# Side-chain changes in a minibinder against the recombinase XerD

A phenylalanine on a β-strand stands out in the chosen site on XerD, an integrase/recombinase from Bacillaceae. The site also includes acidic loop residues and helices bearing both basic and hydrophobic side chains. The binder is a three-helix protein of 63 residues. All structures here are computed, and every binding outcome is predicted from them rather than measured.

Target sequence: MKKVDTPKIPKKILKGFTTKEVNSMINAFSYKNYIEARNKSIIAMLADCGLRAMELRGFLTKNVKETTILVNGKGNKERLIFISPALKRILIKYERIKKANFNQKETSNHYFLSYKGSQISHVGLDNIIKKAGQRADIEGKRVSPHSYRHFFSVQCILNGIDIFTLSKLLGHSEISTTQRYLPQCLLVH

Starting binder sequence: MSDEELDEKYREEAAKLAKELEEMPDDPEARRLIELWKRLENNDNYWFVGQAIAQFLYRRRKR

Modelled complex:
Amino acid sequence: MKKVDTPKIPKKILKGFTTKEVNSMINAFSYKNYIEARNKSIIAMLADCGLRAMELRGFLTKNVKETTILVNGKGNKERLIFISPALKRILIKYERIKKANFNQKETSNHYFLSYKGSQISHVGLDNIIKKAGQRADIEGKRVSPHSYRHFFSVQCILNGIDIFTLSKLLGHSEISTTQRYLPQCLLVH
Amino acid sequence: MSDEELDEKYREEAAKLAKELEEMPDDPEARRLIELWKRLENNDNYWFVGQAIAQFLYRRRKR
């Protein structure tokens, strides 16, 4: 009866990425060239904005504003994402390096580009994420786009965001889809 | 721009969005977000609330 006010920490939270692990994956890449800066920025954005893989690959340079990103999600449902100051610092450097790397070259309008200046492929993104996990020596945990999105969702909940609000942030139309990112103990209590 | 100046700029932007939200006191989602902002505006992780507010205002304007 009275044990309800001290909920147990769910093992799902312990199995997801820690903040230290996410920082290690981001810091495994540098600003020494375009590919390093791009990969750093991709991992940081996945963790900090909760984007789906297709959204990360697909958004355009014009969709990025001073403090926000406009993202088209499933079913053409747009949502506006507020960029954290930490992410913005990374993106400022990325944008300078991207501009220098592709100076006077024809590219697609995508924010993140392959080395050739085209949209990053599904396989290309998977390889970037795999490299992040390998460089940071992540063991015993799945390293995938969903892993970063789960991390984002847990961080939102730990910072007091309710499940309804989180569903809107993730671009879900139904709250049941969002519940798979929550620890089961939090849902029971 | 220093890290401190960037953070202050982003706090000011989030605060402007929260002020706009206060003009909608009868909306239940707006009331929840106002209460969340009041709890967290001085927290280092205020941007999570800023994201929620920006998303809400964007959805509202599209209607």

That phenylalanine is target Phe82, initially contacted by binder Tyr10, Trp47 and Gln51. Binder helix 1 runs past target Glu66, Pro85 and Arg89, helix 2 approaches target Ile161 and Asp162, and helix 3 spans the target surface from Asn159 to Glu78. Each design mutates the baseline, meaning the best binder so far, and is compared with it.

## 1. p.Glu13Lys + p.Leu17Met

The helix 1 pair p.Glu13Lys + p.Leu17Met is predicted to bind more tightly. Lys13 keeps the glutamate's contact with target Thr67 and adds a salt bridge to target Glu66. Met17 reaches target Phe82, whereas leucine has no stable partner. Charge complementarity and added hydrophobic contact are both plausible causes, and this design cannot separate them. Both mutations enter the baseline.

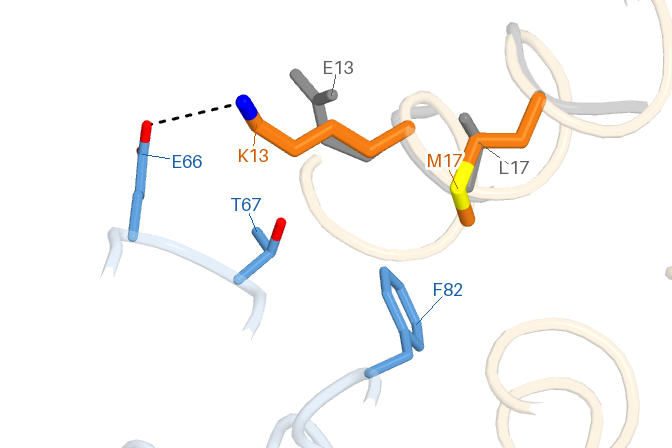
p.Glu13Lys + p.Leu17Met, with old side chains in gray, new ones in orange, and target Glu66, Thr67 and Phe82 in blue. Only one of the repeated predictions is pictured each time, with dashes for its possible hydrogen bonds; only those that persist from model to model count as bonds in the text.

## 2. p.Tyr58Arg

With p.Tyr58Arg in helix 3, the design ranks far lower and is dropped. Tyrosine lies against target Leu70, Glu78 and Leu80 and hydrogen-bonds to the glutamate. Arginine still touches both leucines and forms a salt bridge with the glutamate, which suggests that an ion pair cannot replace a flat ring on this partly hydrophobic surface.

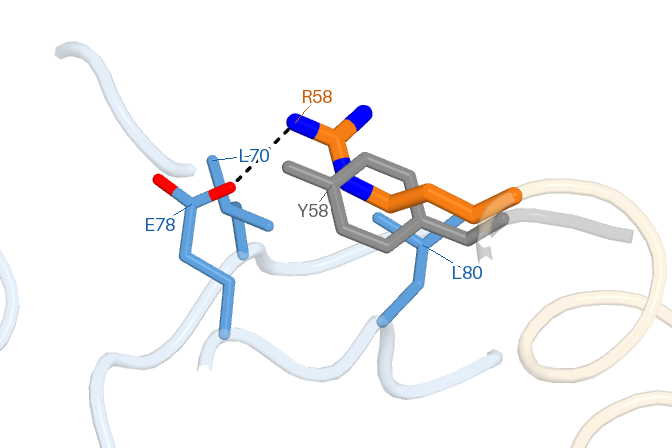
p.Tyr58Arg beside target Leu70, Glu78 and Leu80.

## 3. p.Ala14Phe

The calculation disfavors p.Ala14Phe, so alanine stays. Either side chain at this helix 1 position touches target Phe82, but after the mutation binder Tyr10 loses its hydrogen bond to the target Glu66 backbone and its contact with target Lys88. The larger ring may disturb its neighbor one turn away.

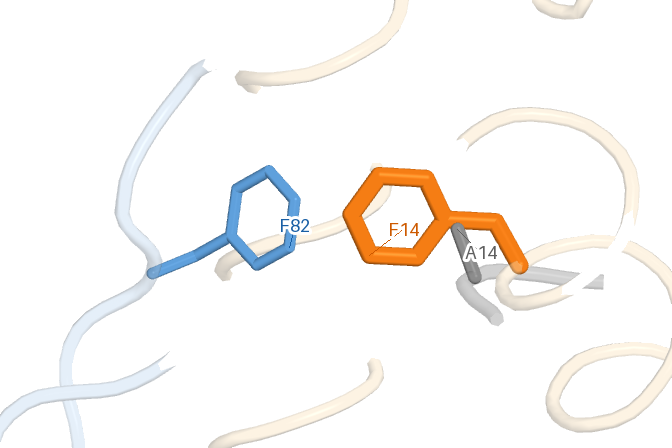
p.Ala14Phe with target Phe82.

## 4. p.Lys13Asp

The p.Lys13Asp design is predicted to bind more weakly and is not kept. The salt bridge to target Glu66 disappears, and aspartate only grazes target Thr67. A short acidic side chain probably suits this acidic loop poorly in both reach and charge.

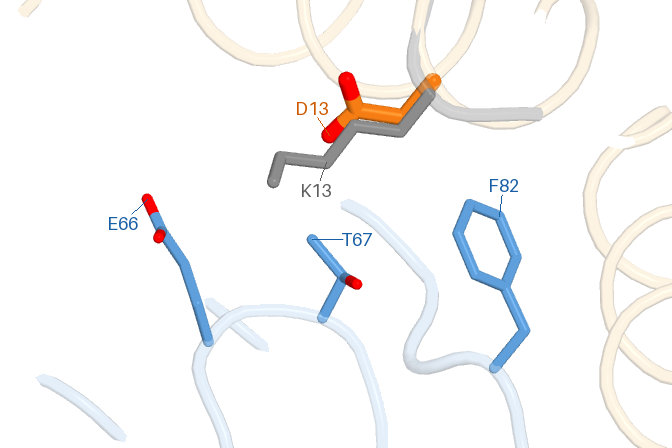
p.Lys13Asp near target Glu66, Thr67 and Phe82.

## 5. p.Lys13Asn

The mutation p.Lys13Asn also ranks lower, leaving lysine in place. Asparagine likewise gives up the bridge to target Glu66 and most contact with target Thr67. Because it is neutral, repulsion alone cannot explain both results, and lysine's length or positive charge seems to matter.

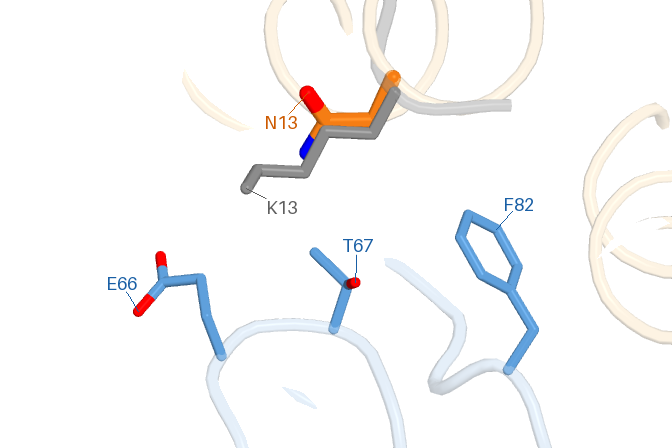
p.Lys13Asn near target Glu66, Thr67 and Phe82.

## 6. p.Leu6Ile

In helix 1, p.Leu6Ile is predicted to be harmless but is not adopted. Isoleucine retains leucine's contacts with target Lys88 and Arg89 and adds target Pro85 and Ile92. Losses elsewhere, including that between binder Phe48 and target Phe152, may offset the gain.

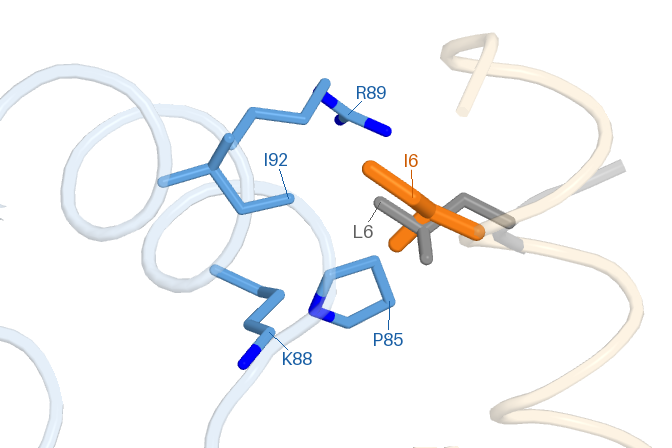
p.Leu6Ile among target Pro85, Lys88, Arg89 and Ile92.

## 7. p.Arg32Lys

The helix 2 mutation p.Arg32Lys leaves the ranking about the same, and arginine stays. Lysine forms a salt bridge with target Asp162, which arginine only brushes in this baseline. The cost of removing water from the charges may cancel the benefit of pairing them.

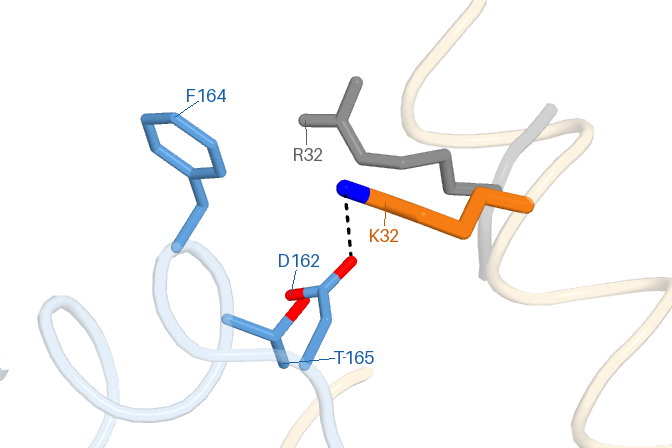
p.Arg32Lys with target Asp162, Phe164 and Thr165.

## 8. p.Gln51Met

With p.Gln51Met in helix 3, predicted binding is essentially unchanged, and the baseline stands. Both side chains contact target Ile81, Phe82 and Phe152. Methionine exchanges a hydrogen bond to the target Asp48 backbone for contact with target Leu169, apparently an even trade in these largely hydrophobic surroundings.

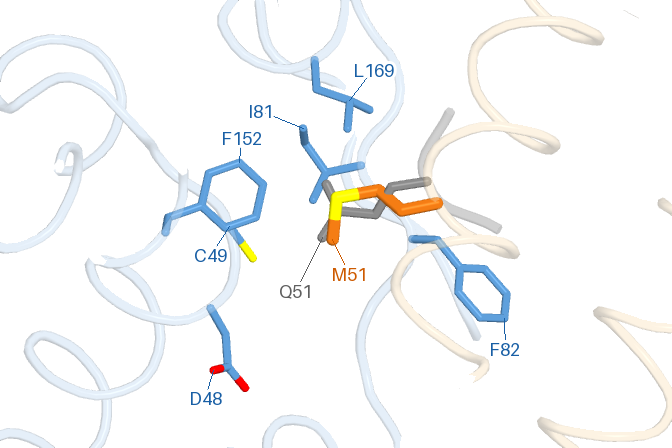
p.Gln51Met among target Asp48, Ile81, Phe82, Phe152 and Leu169.

## 9. p.Asp3Glu + p.Tyr58Ser

Together, p.Asp3Glu + p.Tyr58Ser are strongly disfavored by the calculation, and neither is kept. Glu3, early in helix 1, preserves aspartate's salt bridge to target Arg89. Ser58 loses the tyrosine's contacts with target Leu70 and Glu78 and scarcely reaches target Leu80. The missing ring is the likelier cause, in line with design 2, although neither mutation is tested alone.

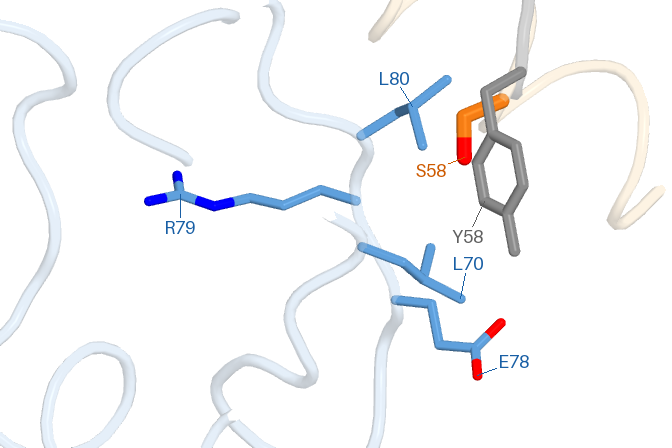
p.Tyr58Ser beside target Leu70, Glu78 and Leu80.

## 10. p.Leu40Tyr

In helix 2, p.Leu40Tyr is predicted to be helpful and joins the baseline. Leucine hardly reaches target Asn159, whereas tyrosine rests against it and hydrogen-bonds to its backbone. A longer side chain with a polar tip appears to close this gap. Elsewhere, binder Tyr10 switches its hydrogen bond from the backbone of target Glu66 to that of target Ile83.

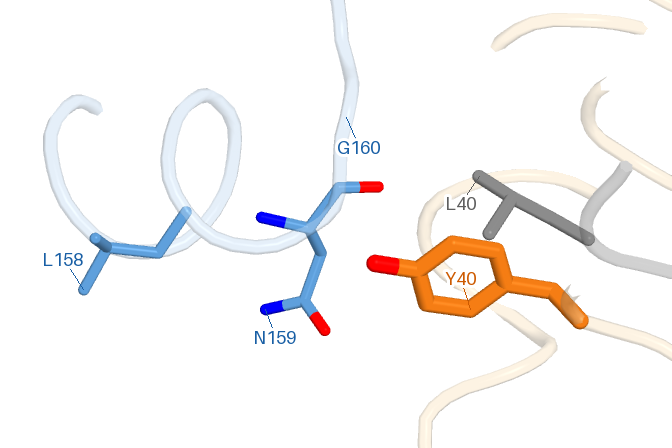
p.Leu40Tyr with target Leu158, Asn159 and Gly160.

## 11. p.Gln51Asn

The p.Gln51Asn design ranks about level with the baseline and is not carried forward. Glutamine here touches target Phe82 and Leu169, while the shorter asparagine contacts target Ile81 and Phe82 and hydrogen-bonds to the latter's backbone. Taken with design 8, this suggests a tolerant position.

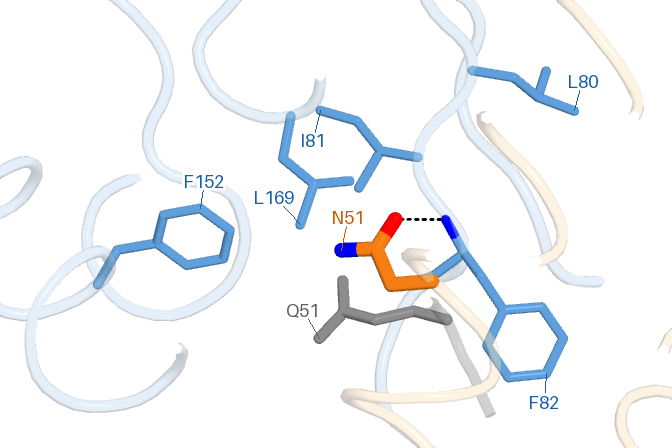
p.Gln51Asn among target Ile81, Phe82 and Leu169.

## 12. p.Asp7Asn + p.Tyr10Met

The helix 1 combination p.Asp7Asn + p.Tyr10Met is predicted to bind more weakly and is set aside. Asn7 touches target Pro85, where aspartate has no lasting contact. Met10 keeps much of the tyrosine's packing and adds target Phe82, but loses target Ser84 and the hydrogen bond to the target Ile83 backbone. This design alone cannot assign the penalty to either mutation.

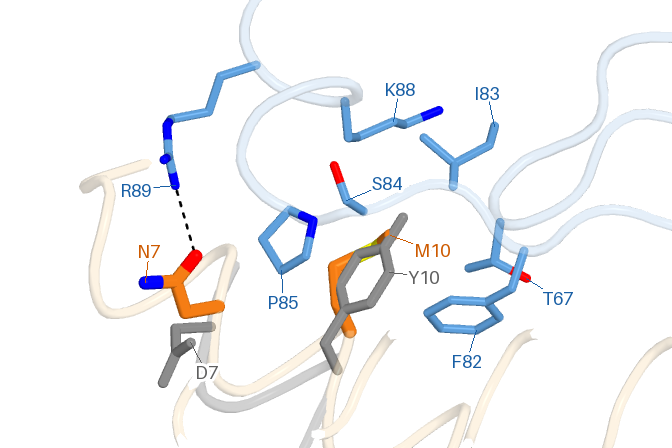
p.Asp7Asn + p.Tyr10Met with target Phe82, Ile83, Ser84 and Pro85.

## 13. p.Val49Ala

The calculation favors p.Val49Ala in helix 3, and it enters the baseline. Valine only skims target Asn159 and Ile161, and alanine makes no persistent target contact. Neighboring binder Phe48, however, gains contact with target Ile161. The benefit may therefore be indirect, with the smaller, helix-favoring alanine letting that ring settle.

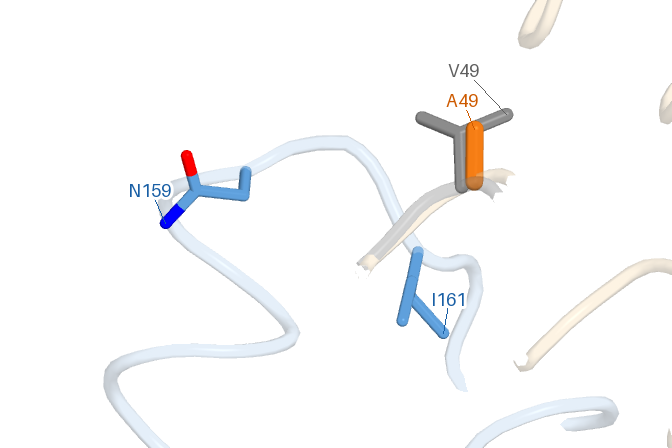
p.Val49Ala near target Asn159 and Ile161.

## 14. p.Tyr10Met

On its own, p.Tyr10Met is predicted to be harmful, so tyrosine remains. Methionine again loses target Ser84 and the hydrogen bond to the target Ile83 backbone. Salt bridges gained from binder Asp7 to target Arg89 and from binder Lys13 to target Glu66 do not compensate. The ring and its hydroxyl seem to supply a fit that a flexible nonpolar chain lacks.

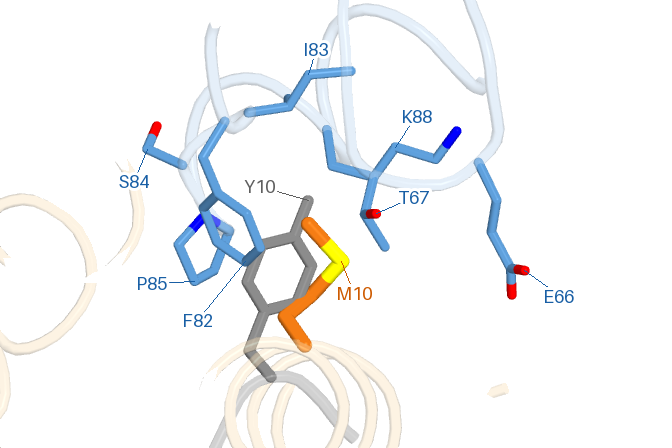
p.Tyr10Met with target Glu66, Thr67, Ile83, Ser84 and Pro85.

## 15. p.Asp7Asn + p.Phe48Leu

The design carrying p.Asp7Asn + p.Phe48Leu ranks far lower and is discarded. Binder position 7 merely trades a marginal contact with target Arg89 for one with target Pro85. In helix 3, Phe48 covers target Gln155, Cys156, Asn159 and Ile161, of which leucine retains only Asn159. The smaller side chain probably leaves this patch underfilled.

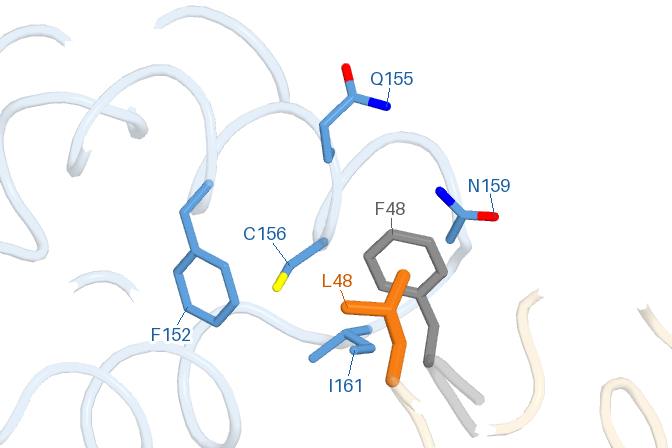
p.Phe48Leu against target Gln155, Cys156, Asn159 and Ile161.

## 16. p.Lys9Met

The helix 1 mutation p.Lys9Met is predicted to be neutral and is not retained. Lysine has no consistent target partner in this baseline, while methionine touches target Glu66. A nonpolar chain against an acidic residue presumably adds little.

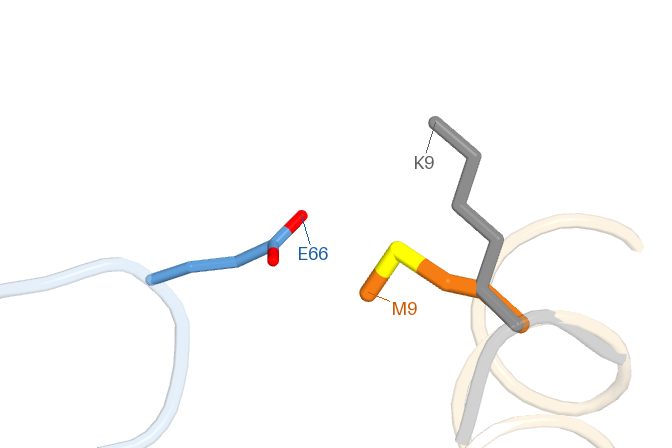
p.Lys9Met beside target Glu66.

## 17. p.Asp7Asn

Tested alone, p.Asp7Asn ranks about the same, and aspartate stays. A glancing contact with target Arg89 gives way to an equally faint one with target Pro85. This points to p.Phe48Leu as the source of the large loss in design 15, and supports p.Tyr10Met as the cause in design 12.

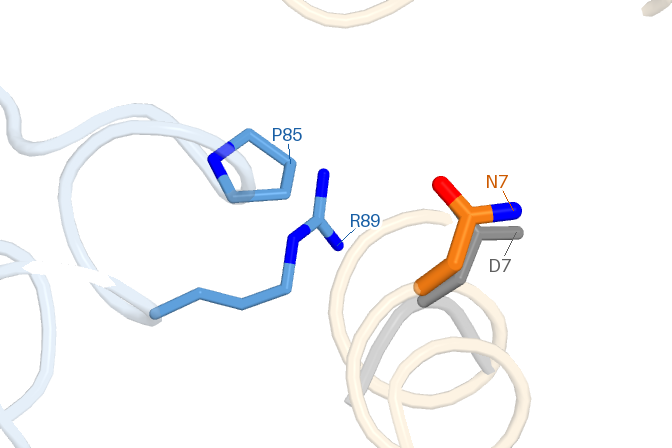
p.Asp7Asn near target Pro85 and Arg89.

## 18. p.Ala14Phe

On the current baseline, p.Ala14Phe is predicted to bind much more weakly and is rejected. Neither side chain holds a target contact here, yet binder Tyr10 loses target Lys88, and binder Gln55 loses target Phe82 and Lys168. As in design 3, added bulk may displace other interface residues, though the contacts do not fully explain the size of the drop.

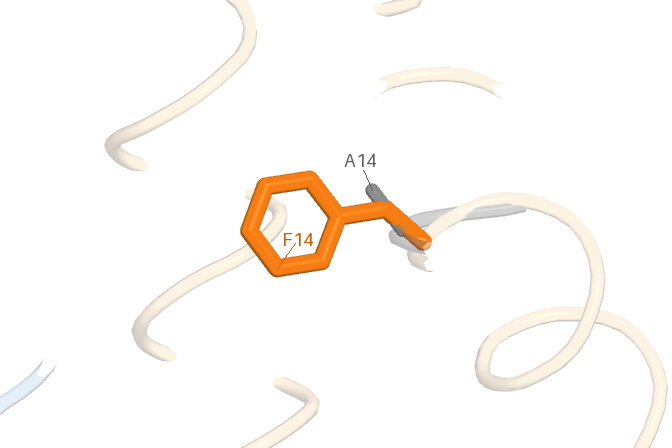
p.Ala14Phe, with no target residue close enough to be drawn.

## The final design and what the predictions favor

The best binder is design 13, which carries p.Glu13Lys + p.Leu17Met + p.Leu40Tyr + p.Val49Ala. It ranks far higher than the starting binder, and its interface is predicted with confidence.

Final binder sequence: MSDEELDEKYREKAAKMAKELEEMPDDPEARRLIELWKRYENNDNYWFAGQAIAQFLYRRRKR

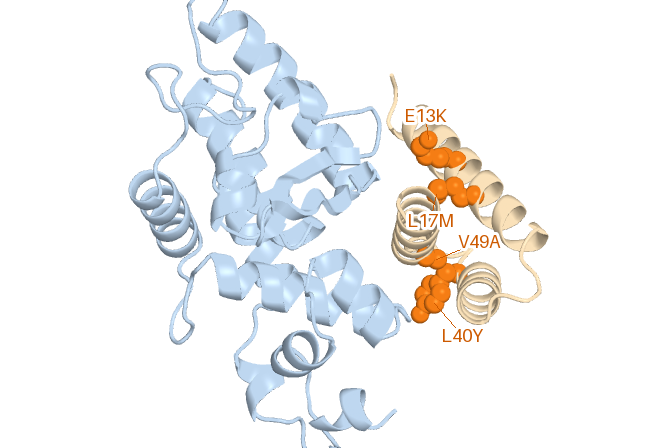
The final complex, with the target in pale blue, the binder in pale orange and the side chains that differ from the start as orange spheres.

The predictions favor an interface carried by aromatic binder residues. Tyr10 lies along target Ile83 to Pro85 and hydrogen-bonds to the backbone, Phe48 covers the patch around target Cys156 and Ile161, and Tyr58 rests on target Leu80. Tyr40 adds a hydrogen bond to the target Asn159 backbone. Near these rings, small side chains are favored, with alanine preferred to phenylalanine at binder position 14 and to valine at 49.

At binder position 13, lysine is favored over short acidic or neutral residues, although the final model keeps only its contact with target Thr67. Met17 is never tested separately, so its contribution is unknown. Binder positions 6, 7, 9, 32 and 51 tolerate the mutations tried without predicted gain. The calculation argues against replacing the rings at binder positions 10, 48 and 58 or crowding position 14, and a new salt bridge does not make up for a lost ring in any of these designs.